Designing a minibinder against a Thermoproteus ASCH domain-containing protein

A glutamate stands out among the leucine, valine and isoleucine side chains on the strands of the target, an ASCH domain-containing protein from Thermoproteus. These strands and a neighboring loop form the site for a 90-residue minibinder. All structures and outcomes here are computed predictions, with no affinity measurements behind them.

Target sequence: MREEMGPILSFKEKYLERVLSGEKRVTIRLGALRPRFQLVYIACCGMLYGEAVITKVEYLRLRDIGEDVLREEGFGSLEEALSELRGLYPRIDLDDVVSVIRFSLIRRYEKPISINAIKRT

Starting binder: SPHEKLASLLFKAARALANDDAKAARKWQDKLMKFLRRVKNFSSDQAEVVVKILKAQTREQKREAAEAFGKVYKDTPEGKEAAELAKGLQ

In silico complex, binder last:
Amino acid sequence: MREEMGPILSFKEKYLERVLSGEKRVTIRLGALRPRFQLVYIACCGMLYGEAVITKVEYLRLRDIGEDVLREEGFGSLEEALSELRGLYPRIDLDDVVSVIRFSLIRRYEKPISINAIKRT
Amino acid sequence: SPHEKLASLLFKAARALANDDAKAARKWQDKLMKFLRRVKNFSSDQAEVVVKILKAQTREQKREAAEAFGKVYKDTPEGKEAAELAKGLQ
Repeated sequence: MREEMGPILSFKEKYLERVLSGEKRVTIRLGALRPRFQLVYIACCGMLYGEAVITKVEYLRLRDIGEDVLREEGFGSLEEALSELRGLYPRIDLDDVVSVIRFSLIRRYEKPISINAIKRT
Repeated sequence: SPHEKLASLLFKAARALANDDAKAARKWQDKLMKFLRRVKNFSSDQAEVVVKILKAQTREQKREAAEAFGKVYKDTPEGKEAAELAKGLQ
């Protein structure tokens, strides 16, 4: 069973400006994630900074990540990608299934808002 | 159905953009955004049309949005109308 992903796509602070500038348009996540919604909020540090449309999700083993994805993420090699991802997922290995999530930023908020502001009721 | 609602909102936004009707375009883009906050996943082709419609600012981008809608919905009257509008903008 694929694990569902809610309407929030979170990033570490060091990636935030690249996401909000539109420079970073792909992210690799551990597991076979299924987004529940096509429109997602960009989050960091307990705050929301904008909104993006998910345009494609691919599932593959980390070792099968293509050179185009590596380049778009700014990795010079698969080994570099593995090292970075182990900072987020300490036990990740080349045989693990990952989600390659492509997205396009459509709105950047003038001021970030609390993540709690998007309660779905 | 959610797919029919998506197609309707995309068409109305694309048509408003192609007609350079800024007020109508903003209205339908806002309604599209509200809908997208509650919709489950749809195809990559539909997602690309959504992005083009929501980001269109220049006349060429507005033409491209209508063209993209027309291609994805080519077997519908709305898709055919959007394609004709895009042709008229060149």

The binder initially meets the site with M33, L36 and R37 of helix 2, F42 of the following loop, and S44, A47, V51, L54 and K55 of helix 3. Residues belong to the binder unless marked as the target's. Each variant is made from the best design so far and compared with it, and a replacement carries forward only where stated.

1. Problem: What does the charge reversal R37E do in helix 2? Solution: It brings a large predicted loss. Arginine forms a salt bridge with target E51, hydrogen-bonds to target Y41 and rests against target L39. Glutamate trades these for contacts with target R120, and repulsion from target E51 probably contributes.

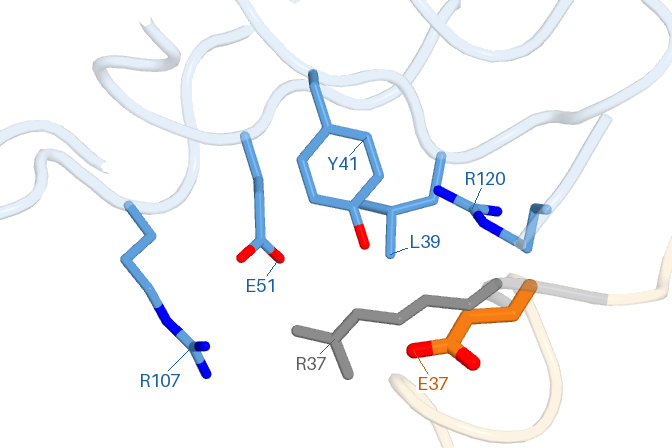
R37E with target L39, Y41, E51, R107 and R120, showing the old side chain in gray, the new in orange and target residues in blue. The close-ups each come from a single predicted structure, whose polar contacts are dashed; the description keeps to bonds found in a majority of the models.

2. Problem: How does A47L, a larger side chain in helix 3, fare? Solution: It underperforms in silico. Leucine keeps alanine's contact with target T55 and reaches target Q38, but F42 lets go of that glutamine and L36 leaves target L39. The added bulk may displace its neighbors.

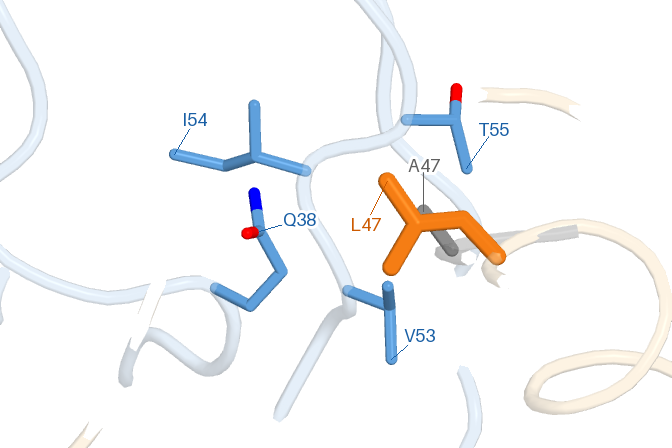
A47L with target Q38, V53, I54 and T55.

3. Problem: What follows when F42R puts a charge in the loop? Solution: The replacement is predicted to be harmless. Phenylalanine lies against target Q38 and bonds to it through the backbone, whereas arginine finds no lasting partner. R37 and S44 also lose hydrogen bonds, so the contacts do not explain the tolerance.

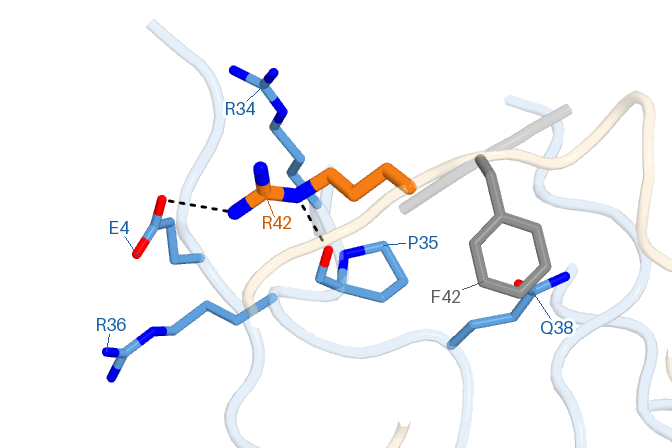
F42R with target E4, R34, P35, R36 and Q38.

4. Problem: Does M33I, a branched residue in helix 2, change the ranking? Solution: It outperforms in silico and carries forward. Methionine touches target L39 and I106, isoleucine only the latter. Meanwhile L36 gains contact with target Q38 and V50 with target V53, though R37 loses its bond to target Y41. The shorter side chain may let both helices settle differently.

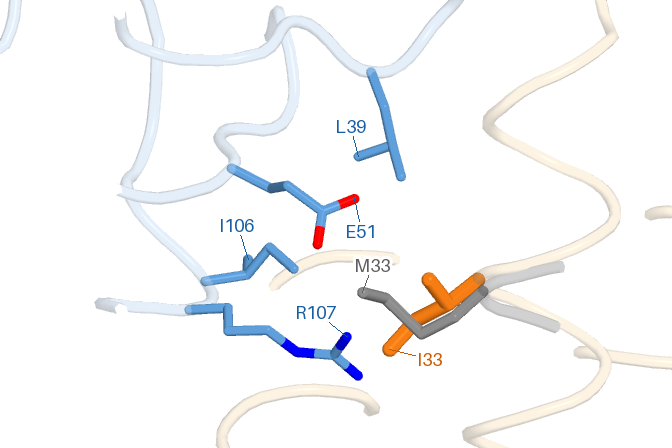
M33I with target L39, E51, I106 and R107.

5. Problem: What happens when K55L removes a charge from helix 3? Solution: The calculation finds it about neutral. Both residues lean on target I106, suggesting that lysine's hydrocarbon stem already does what leucine can. Contacts shift elsewhere with little net effect.

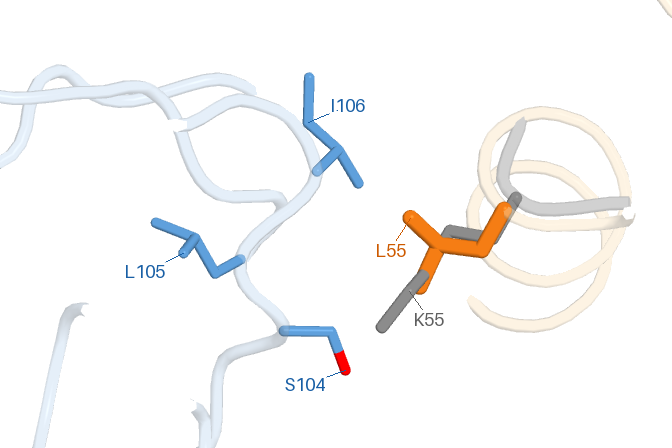
K55L with target S104, L105 and I106.

6. Problem: How does the polar replacement L54Q in helix 3 compare? Solution: It is inferior by the score. Glutamine still meets target I106, but its amide probably suits that nonpolar surface less well. L36 and V39 also lose contact with target Q38, and V50 with target V53.

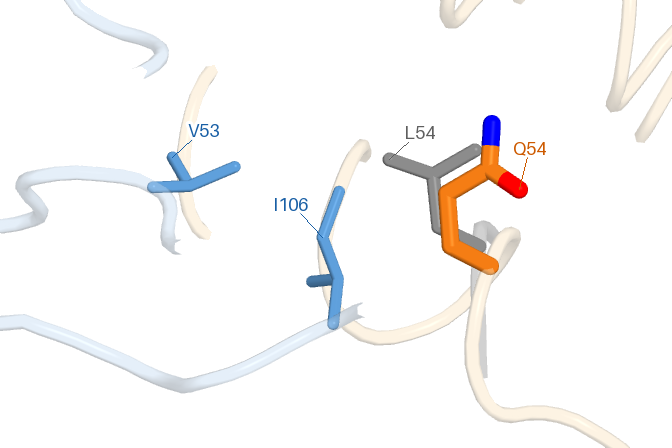
L54Q with target V53 and I106.

7. Problem: What comes of N41G, which removes a loop side chain? Solution: It gives a predicted gain and is kept. Asparagine only grazes the target, while glycine's backbone hydrogen-bonds to target Q38. L36 adds a backbone bond with target L39, R37 regains contact with that leucine, and K40 meets target R36. Glycine's flexibility plausibly lets the loop fit more closely.

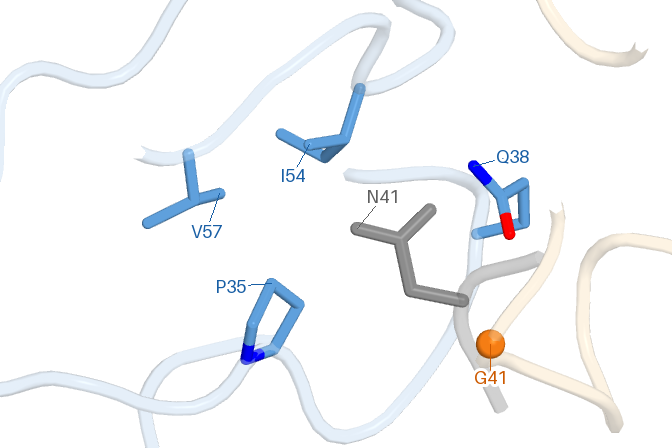
N41G with target P35, Q38, I54 and V57.

8. Problem: How does this loop respond to F42S? Solution: The variant is disfavored by the calculation. Serine keeps the backbone bond to target Q38 and swaps the ring's packing for another hydrogen bond, while K40 slips off target R36 and F37. Since arginine is tolerated in the earlier loop, size may matter more than aromaticity.

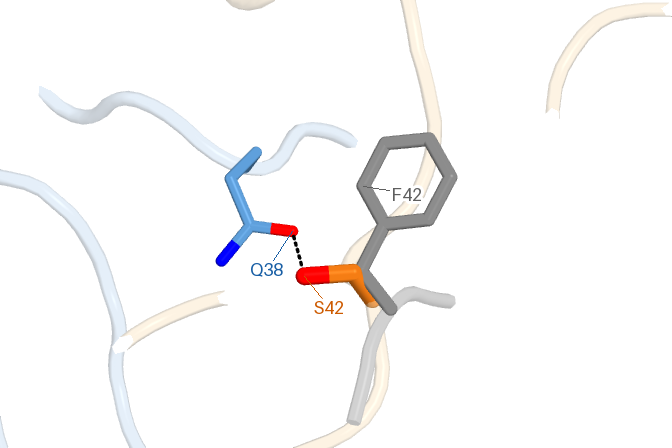
F42S with target Q38.

9. Problem: What does L36I, an exchange of isomers in helix 2, do? Solution: It is predicted to be very harmful. Isoleucine still touches target L39 but loses leucine's backbone bond to it and the packing against target Q38. Branching next to the backbone may spoil a close fit.

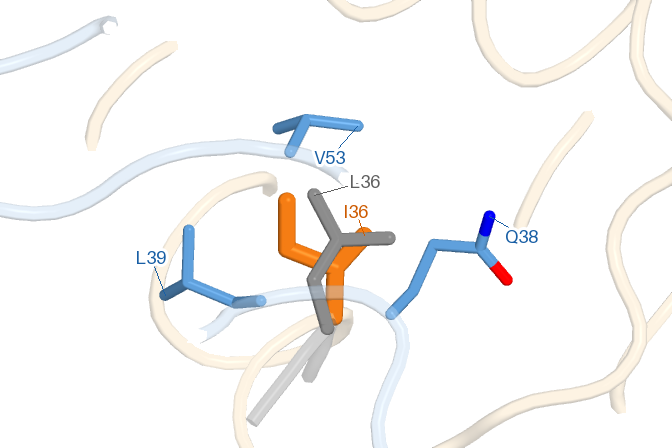
L36I with target Q38, L39 and V53.

10. Problem: Where does L54Y, an aromatic ring in helix 3, rank? Solution: It is far inferior by the score. Tyrosine retains the contact with target I106, but L36 loses target Q38 and its backbone bond to target L39, and V50 leaves target V53. Together with L54Q, this suggests a preference for a compact, nonpolar side chain.

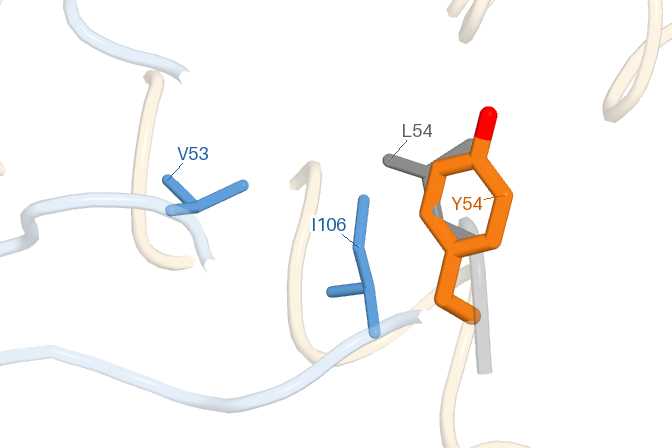
L54Y with target V53 and I106.

11. Problem: What is the effect of V39F in the loop? Solution: The result is a predicted loss. Valine pairs backbone to backbone with target Q38, whereas phenylalanine only brushes the target loop. G41 takes up such a bond, but L36 loses its own with target L39. The ring seems to rearrange the loop.

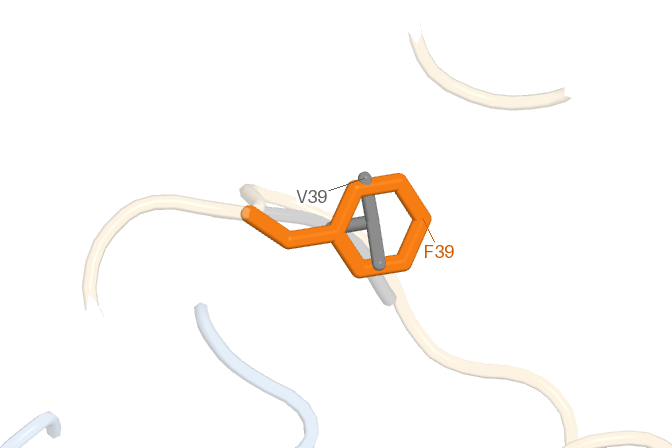
V39F, with no target residue near enough to be drawn.

12. Problem: Does R38L, at the end of helix 2, make a difference? Solution: It is predicted to be harmful. Arginine and leucine both merely skim target F37, so the contacts leave this result unexplained.

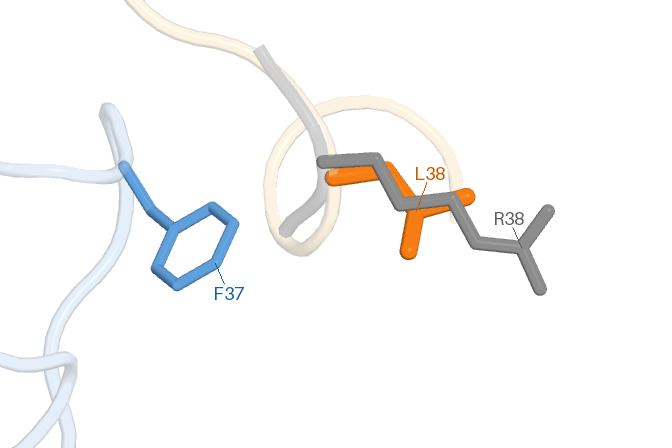
R38L with target F37.

13. Problem: What about D30L, earlier in helix 2? Solution: It is harmless by the calculation. Aspartate makes only glancing contact with target R107, and leucine has no steady partner. The position probably lies too far out to matter much.

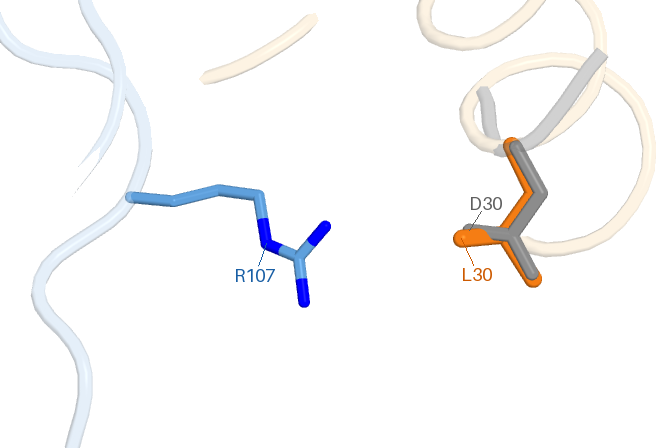
D30L with target R107.

14. Problem: How does the uncharged replacement R37L perform in helix 2? Solution: It underperforms badly in silico. Leucine nestles against target L39 and Y41 and removes the like charge near target R107, but forfeits the salt bridge to target E51. Both replacements here lose that bridge, which points to it as arginine's main contribution.

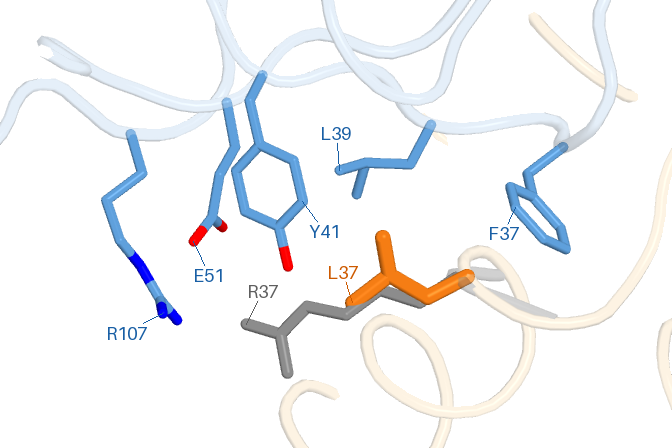
R37L with target L39, Y41, E51 and R107.

15. Problem: What does the unbranched chain of L36M bring to helix 2? Solution: A large predicted loss follows. Like isoleucine, methionine touches target L39 without the backbone bond or the contact with target Q38, so branching cannot be the whole explanation. A new hydrogen bond from K55 to target S104 does not compensate.

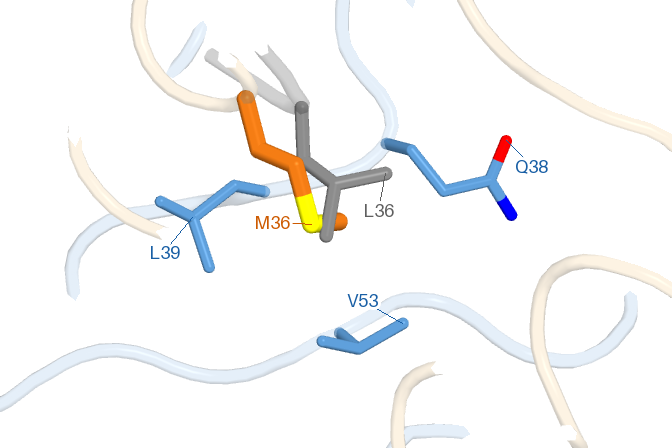
L36M with target Q38, L39 and V53.

16. Problem: How does S44D fare at the start of helix 3? Solution: The calculation disfavors it. Serine hydrogen-bonds to the backbone of target T55, while aspartate lies against target K56 instead, and F42 loses its bond to target Q38. A small hydroxyl, able to donate a hydrogen bond, probably fits better than a carboxylate.

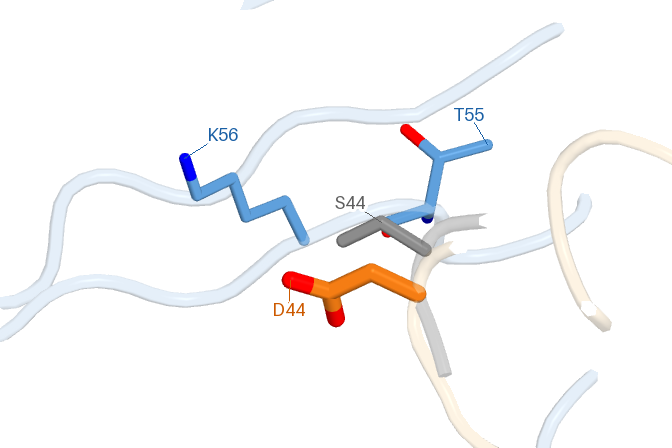
S44D with target T55 and K56.

17. Problem: What happens when L36Y places a ring in helix 2? Solution: The variant is strongly disfavored by the calculation. Tyrosine bonds to target Q38 and presses on it and target V53, but abandons target L39, while V39 loses its backbone pairing. All three replacements of L36 break the backbone bond with target L39, suggesting that leucine's shape holds the main chain in place.

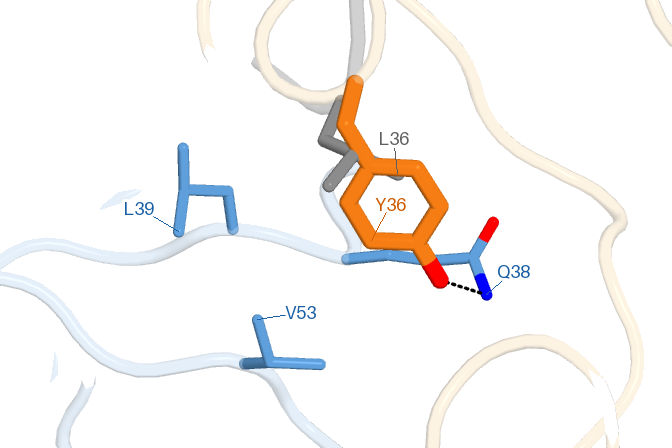
L36Y with target Q38, L39 and V53.

18. Problem: What does the charge reversal R38E do at the end of helix 2? Solution: It is inferior by the score. Glutamate, like arginine, hardly reaches target F37, so again the contacts offer no explanation. Arginine may support the binder's own structure or its overall charge.

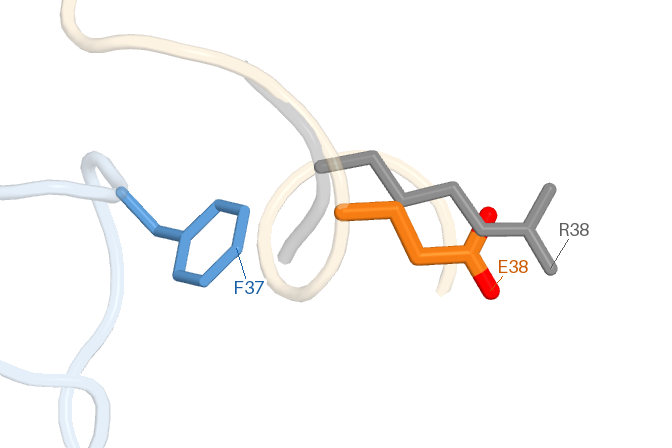
R38E with target F37.

19. Problem: What comes of K40G, which strips a charged side chain from the loop? Solution: It is predicted to be helpful and is kept. Lysine's salt bridge with target E4 and its packing against target R36 and F37 give way to a bond between the backbones of G40 and target R36. I33 also gains contact with target L39. As at position 41, glycine may allow a closer main-chain fit.

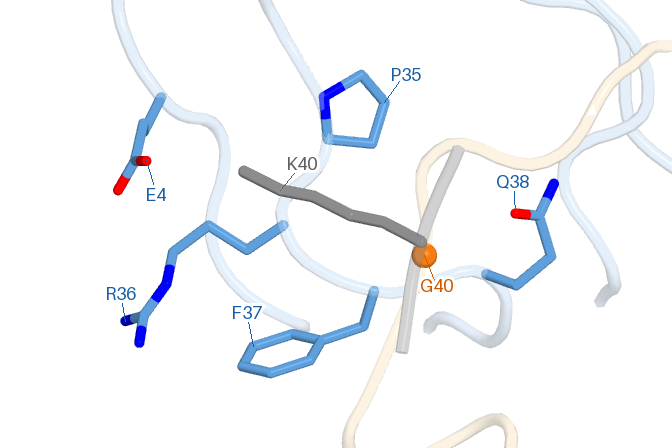
K40G with target E4, R36, F37 and Q38.

The best design overall carries M33I+N41G+K40G and far outperforms the start in silico, with a confidently modelled interface.

Final binder: SPHEKLASLLFKAARALANDDAKAARKWQDKLIKFLRRVGGFSSDQAEVVVKILKAQTREQKREAAEAFGKVYKDTPEGKEAAELAKGLQ

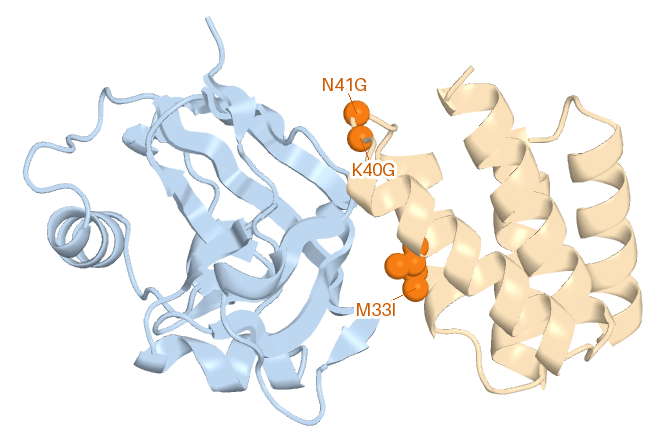
The whole final complex, with the target pale blue, the binder pale orange and the side chains that differ from the start as orange spheres.

The predictions favor a binder that lays its backbone along target R36, Q38 and L39. That means leucine at position 36, valine at 39, glycines at 40 and 41, and probably a sizeable residue at 42. They also favor arginine at 37 to pair with target E51, and serine at 44 to bond with the backbone of target T55. Nonpolar side chains of modest size complete the interface: I33 on target L39, A47 on target T55, V50 and V51 on target V53, and L54 on target I106.

Positions 30 and 55 tolerate leucine without a predicted gain. The calculations argue against reshaping L36, removing either R37 or R38, adding bulk at 39, 47 or 54, making 54 polar, or making 44 acidic.